# An antibody Fv against a helix-turn-helix protein

The starting design was an antibody Fv set against a helix-turn-helix domain-containing protein from Actinomycetes. Every binding outcome here rests on an assessment of predicted structures, with nothing measured.

Target: MDELVALYGAGLSIAEVSRKFGIYTRTAAAHLVRRSVSLRQRGLALADTPEAVRLYVSGLTLVEVGLRFGVSQQAVRRAVAAAGVEIRPRGRRAKERLT

Starting design: VH: QVQLVQSGAEVKETGESLNISCKVSGNSFTIDFVSWVRQMPGNGLEWMGRIGPLRSMINYRPSFQGHVTISADKSTSTAYLQWRSLKASDTAMYYCAREGFIRLSQPENDDDYNIWGQGTMVTVSS VL: EIVMTQSPLTLPVTPGAPASISCRSSQSLQVKGGFALLDWYLQKPGQSPQLLIYLMSNRYSGVPDRFSGSGSGTDFTLKISRVEAEDVGVYYCMQSLKGGDFGQGTRLEIK

Structure prediction before any mutation:
């Protein structure tokens, strides 16, 4: 469960953490609250989209942008994509194909 | 109050190495970008690149990539601009600037979003 | 790299008169939702640059309300409603969408 708290603190959503550990979202949320972790808001305000885009294009990960706004990486991904910005492939090298 | 304090003026010769610094001081949250900006004598501003002190994330203007190295020491809140081999055309004023966080949904706070250092004059003679 | 083109490059102004500076980018700085990643800076004589306007139209803390920014897409304007002696210096637009690129600068001078 320390890993669950660490992953949430690194910017994963409750839904992402729940899928990784094979638990209900309410169970993941309860673990976080029990450890005194403040739960993030689910969405990024529309007015914050330009700064989120600027940070993301500057090279921050979706996780890092989410941490700055107090939202999940999925909320950042949705807002940035909706703004017309292409989401970068994560962790892939050009020589190593995953097919 | 956040301040950026740069290292002092430098007089160097072509081919020498140089490391100039930009220390971020004050009581602010330390997860921000630091950019380097060159101003050649009598000319405008040129963005050189930036680093995010949270991790080694560095973006260079392509014309500077390979010529300069941008780095940071998180423990001292200091950013660096380094040359292995100076050219006469490196004679310029160099600024560092902090690019903080602006939240338009909560506009009442972050008046230290954009803070500039005082500049470091670098003179390179042949 | 985004080319930023300012006009005019030199702007002499009578004190109290309005001033307008144009900036054009080689690529759109507009993001969906009506926002643009375009900032304005002033460098007063002998000083470091200072931010005036960010995200096209937002005045930075401490900037007088006689400064305003507008535009869309690739065309942007900084306006000063009544120029004062303290406004002398070089004005730069800068794109903040992809790294950074400054315009050439506009030197504002008092006639």
């Amino acid at each position: 469960m320390d890993e669950l708290v660490a992953l949430y603190g690194a910017g994963l959503s409750i839904a992402e953490v729940s899928r990784k550990f094979g638990i209900y979202t309410r169970t993941a949320a309860a673990h976080l609250v029990r450890r005194s972790v403040s739960l993030r808001q689910r969405g990024l305000a529309l007015a914050d989209t330009p700064e989120a885009v600027r940070l993301y294009v500057s090279g921050l990960t979706l996780v890092e942008v989410g941490l700055r706004f107090g939202v999940s990486q999925q909320a950042v991904r949705r807002a940035v994509a909706a703004a017309g910005v292409e989401i970068r492939p994560r962790g892939r090298r050009a020589k190593e194909r995953l097919t | 109050q956040v301040q950026l304090v740069q290292s002092g003026a430098e007089v160097k010769e072509t081919g020498e190495s140089l490391n100039i610094s930009c220390k971020v001081s004050g009581n602010s949250f330390t997860i921000d970008f630091v950019s380097w900006v060159r101003q050649m004598p009598g000319n405008g501003l040129e963005w050189m690149g930036r680093i995010g002190p949270l991790r080694s994330m560095i973006n260079y203007r392509p014309s500077f990539q390979g010529h300069v190295t941008i780095s940071a020491d998180k423990s001292t809140s200091t950013a660096y601009l380094q040359w292995r081999s100076l050219k006469a055309s490196d004679t310029a004023m160099y600024y560092c600037a902090r690019e903080g966080f602006i939240r338009l949904s909560q506009p009442e706070n972050d008046d230290d979003y954009n803070i500039w250092g005082q500049g470091t004059m670098v003179t390179v003679s042949s | 790299e985004i080319v930023m083109t300012q006009s005019p490059l030199t702007l002499p102004v009578t004190p109290g008169a309005p001033a307008s500076i144009s900036c054009r980018s080689s690529q759109s700085l507009q993001v969906k939702g009506g926002f643009a990643l375009l900032d304005w800076y002033l460098q007063k004589p002998g000083q470091s640059p200072q931010l005036l306007i960010y995200l096209m139209s937002n005045r930075y803390s401490g900037v007088p309300d006689r400064f305003s920014g507008s535009g869309s897409g690739t065309d942007f304007t900084l306006k000063i409603s009544r120029v004062e002696a303290e406004d002398v210096g070089v004005y730069y637009c800068m794109q903040s969408l992809k790294g950074g690129d400054f315009g050439q600068g506009t030197r504002l001078e008092i006639k």

Numbering is sequential along each chain, not by an antibody scheme. Heavy-chain CDR-H3 ran along the target's helix from A47 to R54 and reached R68 and F69. CDR-H1 and CDR-H2 covered target S58, L60, E64 and R68, while the light chain rested on A47, P50 and V53.

## CDR-H3 and the light-chain rim

Step 1 combined heavy-chain E99D and S105R with light-chain L97G. E99 had formed a salt bridge with target R54, S105 had hydrogen-bonded to D48, and L97 had grazed V53 and V57. Predicted affinity fell, and no reliable pose emerged. The shorter acid or the bulky arginine may have fitted poorly.

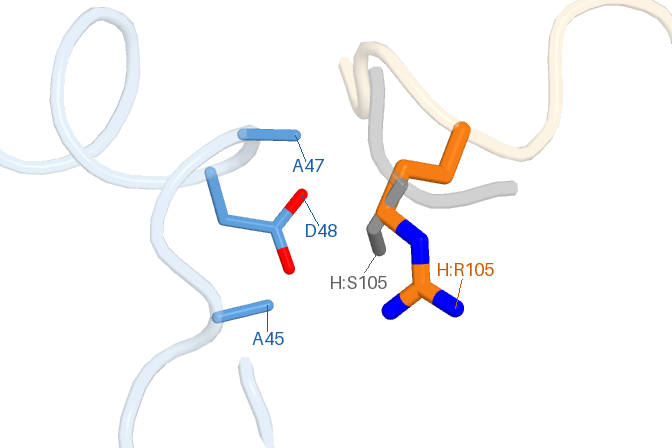
Heavy-chain S105R near target A45, A47 and D48, with the old side chain gray, the new one orange and the target's residues blue. In every panel, a dashed line is a polar contact in that particular model; the text counts only contacts that most of the models share.

In step 2, heavy-chain D32Y and S105W replaced a salt bridge partner of target R68 and the serine bonded to D48. The variant scored below the incumbent, the best design so far, and could not be placed confidently. Trading small polar groups for rings plausibly cost those interactions.

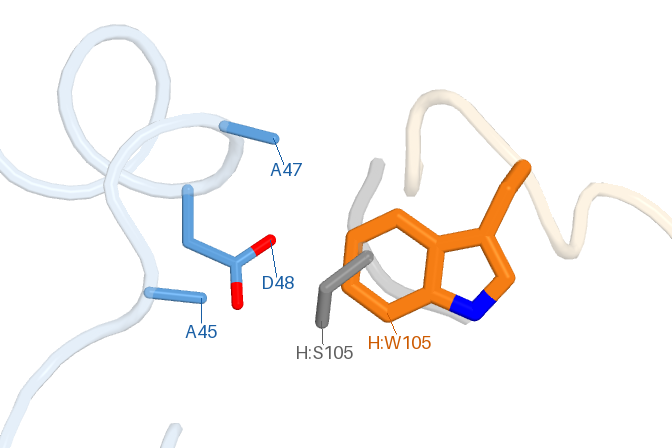
Heavy-chain S105W, laid onto the earlier pose, near target A45, A47 and D48.

Light-chain K32F and S96Y, in step 3, changed residues that had only brushed target A82 and R54, respectively. Predicted binding was weaker, with an uncertain pose. Such faint original contacts did not explain the loss.

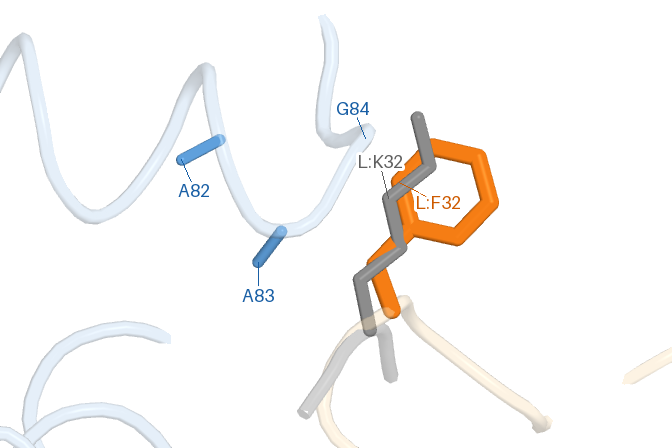
Light-chain K32F beside target A82, A83 and G84.

## Along the helix from P50 to S58

Step 4 made heavy-chain F33Y and Y113I and light-chain K32L. F33 had packed against target L55, S58 and L60; Y113 had skimmed E51 and R54, and K32 had skimmed A82. Predicted affinity was about level, so the incumbent stayed. Y33 hydrogen-bonded to S58 but left L60, I113 made no lasting contact, and L32 lay against L46, T49 and A82. Heavy-chain R50 and G100 lost hydrogen bonds, perhaps offsetting the gains.

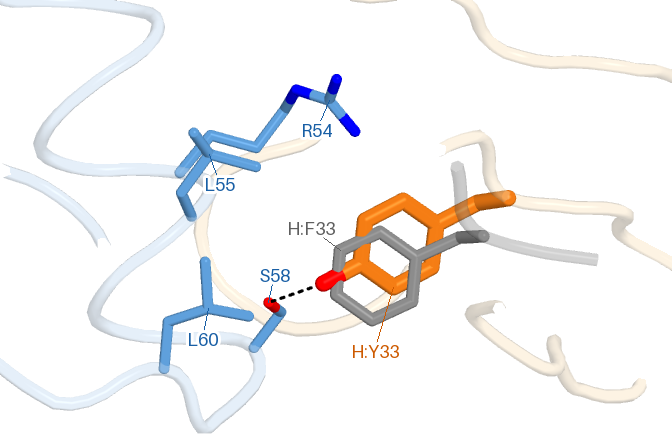
Heavy-chain F33Y among target R54, L55, S58 and L60.

Step 5 paired heavy-chain E99Q, at the salt bridge to target R54, with I102L, whose backbone had bonded to E51. Predicted binding hardly changed, and neither edit was kept. Q99 scarcely reached R54, while L102 kept the bond and added packing on E51. The salt bridge appeared dispensable, unless new packing compensated.

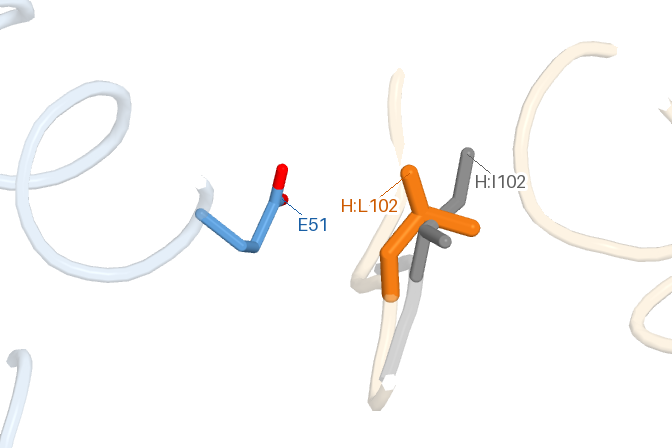
Heavy-chain I102L beside target E51.

Heavy-chain I31T and L54V joined light-chain L37S in step 6. I31 had made a backbone hydrogen bond to target R68, L54 had grazed E64, and L37 had covered P50 and V53. Predicted affinity was lower, with no dependable pose. Stripping hydrophobic cover from P50 and V53 was one possible cause.

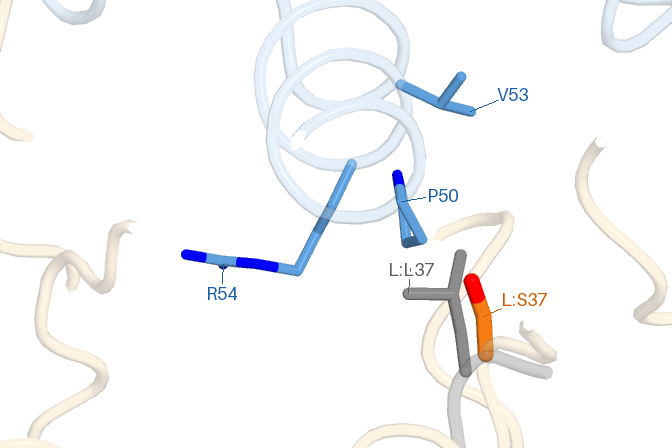
Light-chain L37S near target P50, V53 and R54.

Step 7 brought heavy-chain M57I, E99R and S105A. M57 had rested on target G59 and L60, E99 had paired with R54, and S105 had bonded to D48 through backbone and side chain. Predicted affinity rose sharply, and this became the incumbent. In a shifted pose, I57 also reached R93, A105 kept only the backbone bond, and R99 packed against R54 despite their like charges. Heavy-chain Y113 and light-chain L55 both engaged E51. Arginines can stack, especially with an acid nearby, which may have helped, but no edit could be credited alone.

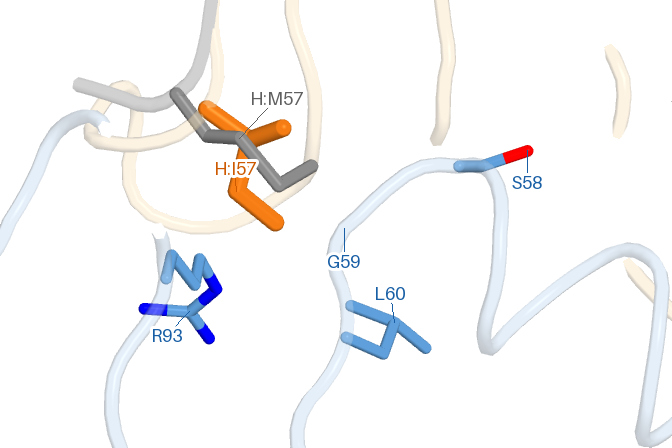
Heavy-chain M57I near target S58, G59, L60 and R93, with the old binder laid onto the new pose.

## Around L60, E64 and R68

Step 8 introduced heavy-chain G52Y, where glycine had made no stable contact, and light-chain F35I, where the ring had lain on target P50. The pair scored above the incumbent and was carried forward. The pose moved again: Y52 packed on L60 and E64 and hydrogen-bonded to E64 and R68, while I35 stayed on P50. Heavy-chain R55 regained its salt bridge with E64 as I57 left G59 and L60. Tyrosine probably suited this site by offering a ring to the leucine and a hydroxyl to the charged residues.

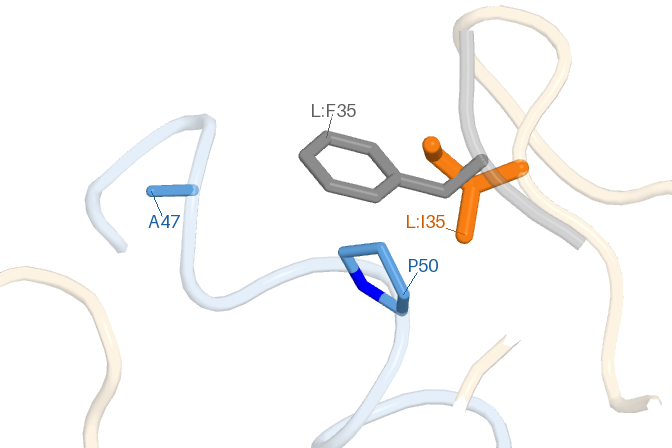
Light-chain F35I near target A47 and P50.

Heavy-chain F33K and Y52F made up step 9. F33 had packed on target S58 and L60, and Y52 had linked E64 and R68. Predicted binding was far weaker, and the pose was unresolved. A charge beside L60 and the missing hydroxyl could each have contributed.

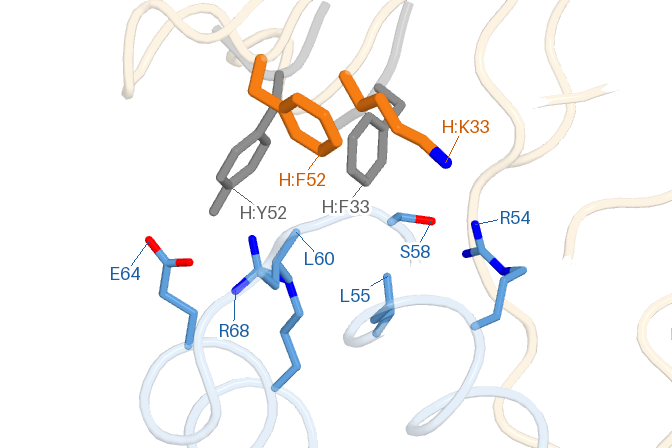
Heavy-chain Y52F and F33K, laid onto the earlier pose, near target S58, L60, E64 and R68.

Step 10 tried heavy-chain F101Y, whose ring had sat against target L55 and R68, with light-chain S96L, where serine had brushed R54 and V57. Predicted affinity fell. Y101 additionally reached R26 and F69, and L96 packed on R54, but heavy-chain I102 and Y113 no longer packed on E51. That loss may have outweighed the wider contact.

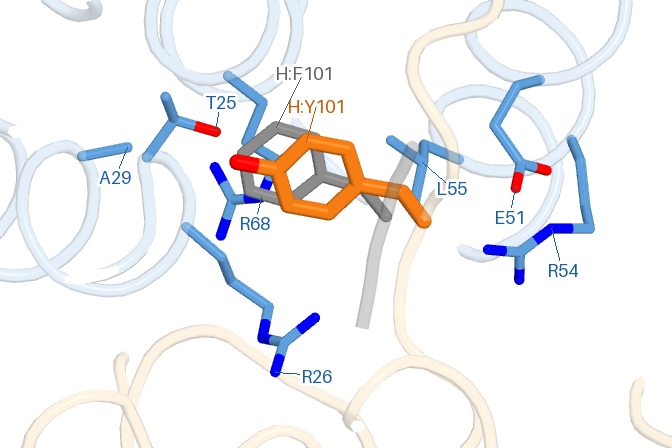
Heavy-chain F101Y near target R26, E51, L55 and R68, with the old binder laid onto the new pose.

## E51, R54 and the V53 patch

In step 11 the edits were heavy-chain N59D, R99K and I102T. N59 had grazed target S58, R99 had lain against R54, and I102 had bonded to and packed on E51. The result scored below the incumbent. All three replacements kept those contacts, leaving the drop unexplained, although lysine lacks arginine's flat stacking group.

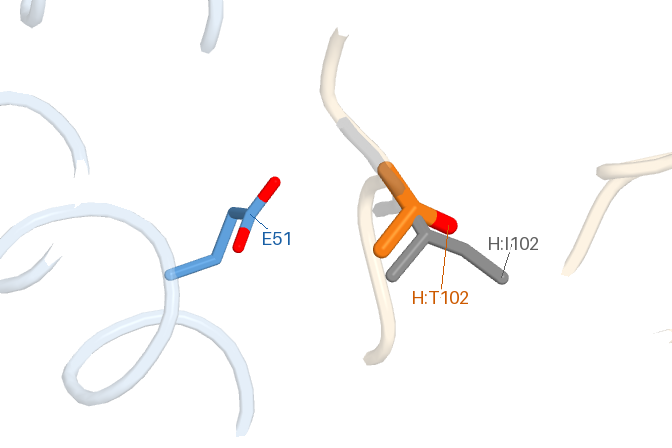
Heavy-chain I102T beside target E51.

Step 12 combined heavy-chain A105S with light-chain V31F. A105 had held target D48 by its backbone alone, and V31 had only skimmed V53 and A83. Predicted affinity was higher, making this the incumbent. S105 restored the side-chain bond to D48, and F31 packed on V53, A83 and V85. The larger ring likely covered a hydrophobic patch that valine could barely reach, though the serine may have shared in the gain.

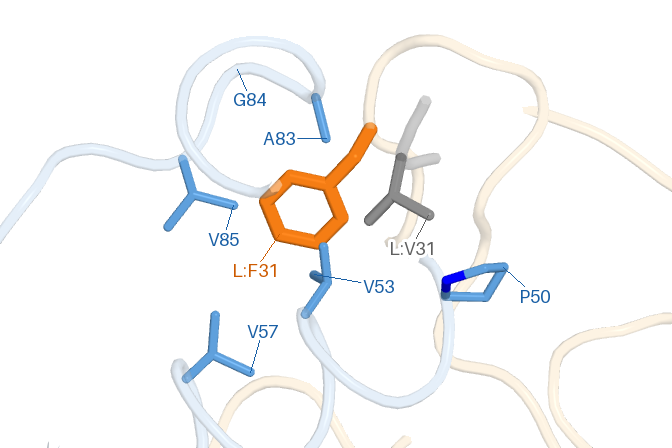
Light-chain V31F among target V53, A83 and V85.

Heavy-chain R99E and I102K followed in step 13, altering residues packed on target R54 and E51, respectively. Predicted affinity fell steeply. E99 formed a salt bridge with R54, but the pose shifted and K102 kept only its backbone bond to E51. Heavy-chain R50 lost its hold on S58, and Y113 its bond to R54. Charge complementarity apparently could not replace the close fit.

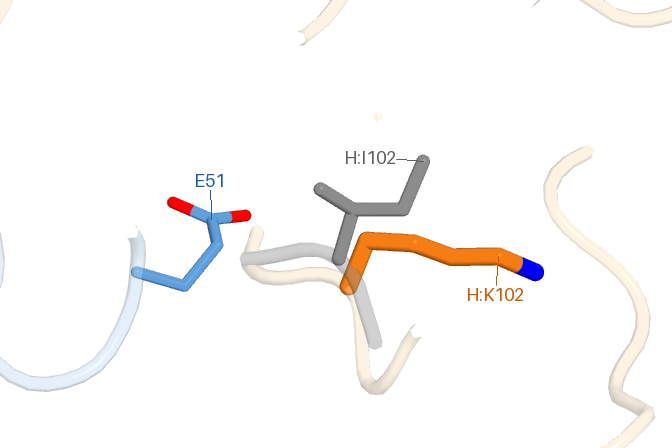
Heavy-chain I102K beside target E51.

Step 14 made heavy-chain G100Q and light-chain K32Y and L55K. G100 had bonded through its backbone to target R54, K32 had bonded to and packed on A83, and L55 had covered P50, E51 and R54. The variant scored far below the incumbent and gave no trustworthy pose. Crowding at the glycine or a lysine near R54 might have been responsible.

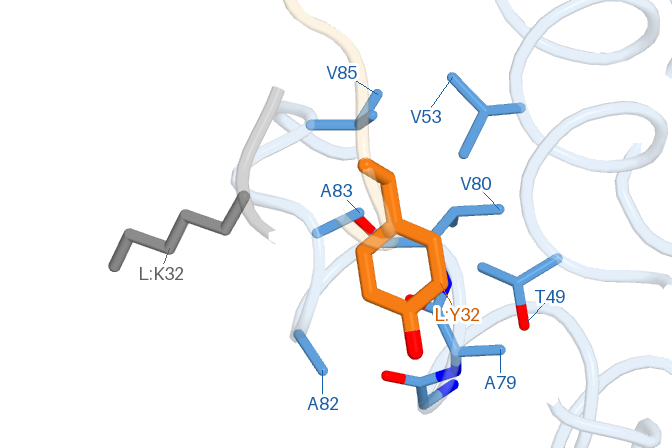
Light-chain K32Y, laid onto the earlier pose, near target T49, A82, A83 and V85.

## The heavy-chain tyrosines and their neighbors

Step 15 grouped heavy-chain F33P, Y52F and Y113W. F33 had rested on target S58 and L60, Y52 had bonded to E64 and R68, and Y113 to E51 and R54. Predicted binding was much weaker. P33 and W113 made no persistent contact, and F52 merely packed on S58 and L60. Losing both tyrosines' hydrogen bonds probably compounded the loss of the F33 ring.

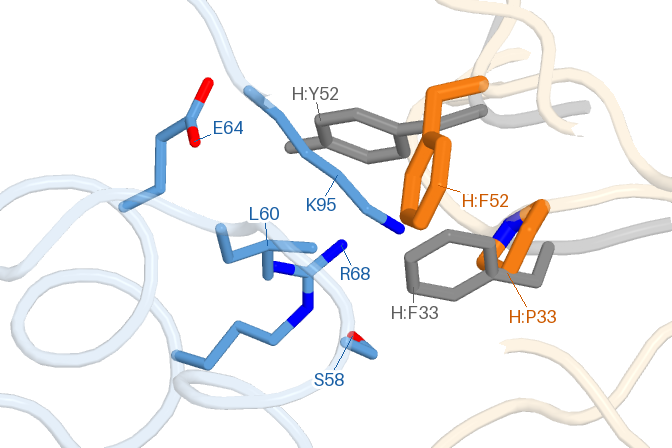
Heavy-chain Y52F and F33P near target S58, L60, E64 and R68.

Step 16 joined heavy-chain Y52F and R55K to light-chain L97I. Y52 had bridged target E64 and R68, R55 had bonded to the G59 backbone and paired with E64, and L97 had grazed V57. Predicted affinity was far lower. In a shifted pose, F52 lost steady contact, K55 sat near the like-charged R93, and I97 remained peripheral. Releasing E64 from both partners was the likely cost.

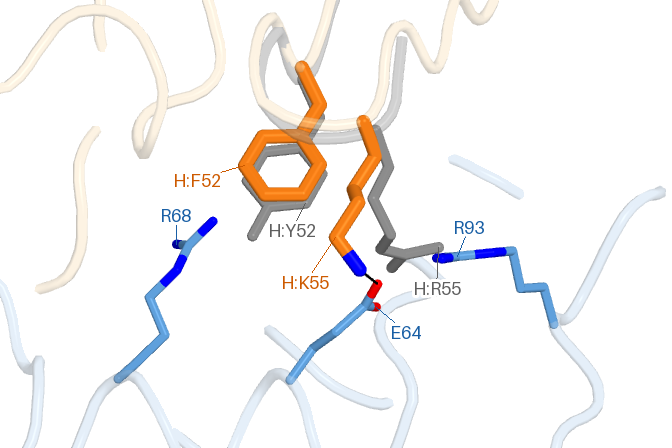
Heavy-chain R55K and Y52F near target E64, R68 and R93, with the old binder laid onto the new pose.

Heavy-chain G100A and light-chain L55I formed step 17. G100 had bonded to target R54, and L55 had spanned P50, E51 and R54. Predicted affinity fell. A100 kept the backbone bond, but I55 touched only P50, and heavy-chain Y52 and Y113 lost their bonds to R68 and E51, respectively. Isoleucine's earlier branching may have reduced its reach, though the added methyl at position 100 could also have mattered.

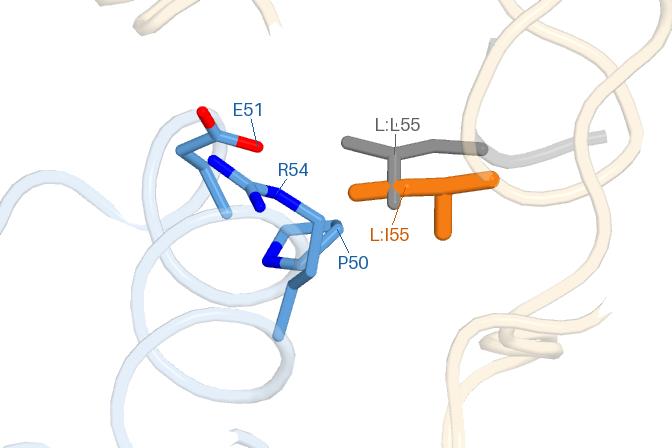
Light-chain L55I near target P50, E51 and R54.

## The whole interface

The best design came from step 12, with a confidently modelled interface and predicted binding far stronger than the start's. It carried heavy-chain G52Y, M57I and E99R and light-chain V31F and F35I.

Final design: VH: QVQLVQSGAEVKETGESLNISCKVSGNSFTIDFVSWVRQMPGNGLEWMGRIYPLRSIINYRPSFQGHVTISADKSTSTAYLQWRSLKASDTAMYYCARRGFIRLSQPENDDDYNIWGQGTMVTVSS VL: EIVMTQSPLTLPVTPGAPASISCRSSQSLQFKGGIALLDWYLQKPGQSPQLLIYLMSNRYSGVPDRFSGSGSGTDFTLKISRVEAEDVGVYYCMQSLKGGDFGQGTRLEIK

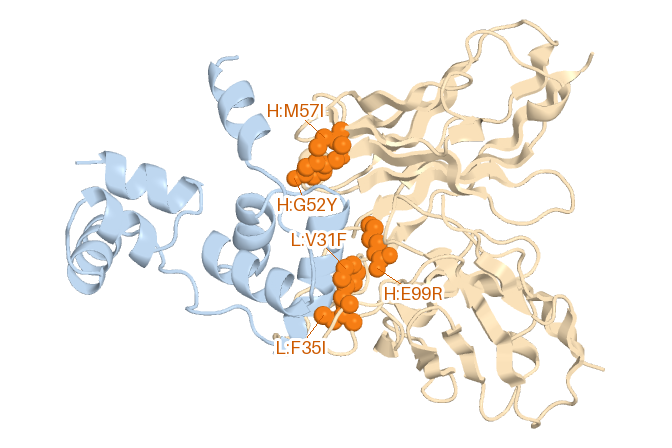
The final complex, with the target pale blue, the binder pale orange and side chains that differ from the start as orange spheres.

The predictions favored close packing reinforced by hydrogen bonds. Around target L60, E64 and R68, they favored heavy-chain F33, Y52 and R55, supplying a ring, a hydroxyl and a salt bridge, with R50 on S58. Along D48, E51 and R54, they favored the backbone bonds of heavy-chain 100, 102, 104 and 105, with arginine at 99, glycine at 100, phenylalanine at 101, a small residue at 105 and tyrosine at 113. Target P50 and the V53, A83 and V85 patch suited hydrophobic light-chain residues: F31, I35 and L55.

The predictions disfavored phenylalanine at heavy-chain 52, lysine or proline at 33, bulk at 105, and aromatics at light-chain 32. They also gave no support to choosing an acid at heavy-chain 99 simply because it faced R54. Every edit was tested in company, so these preferences remain inferences.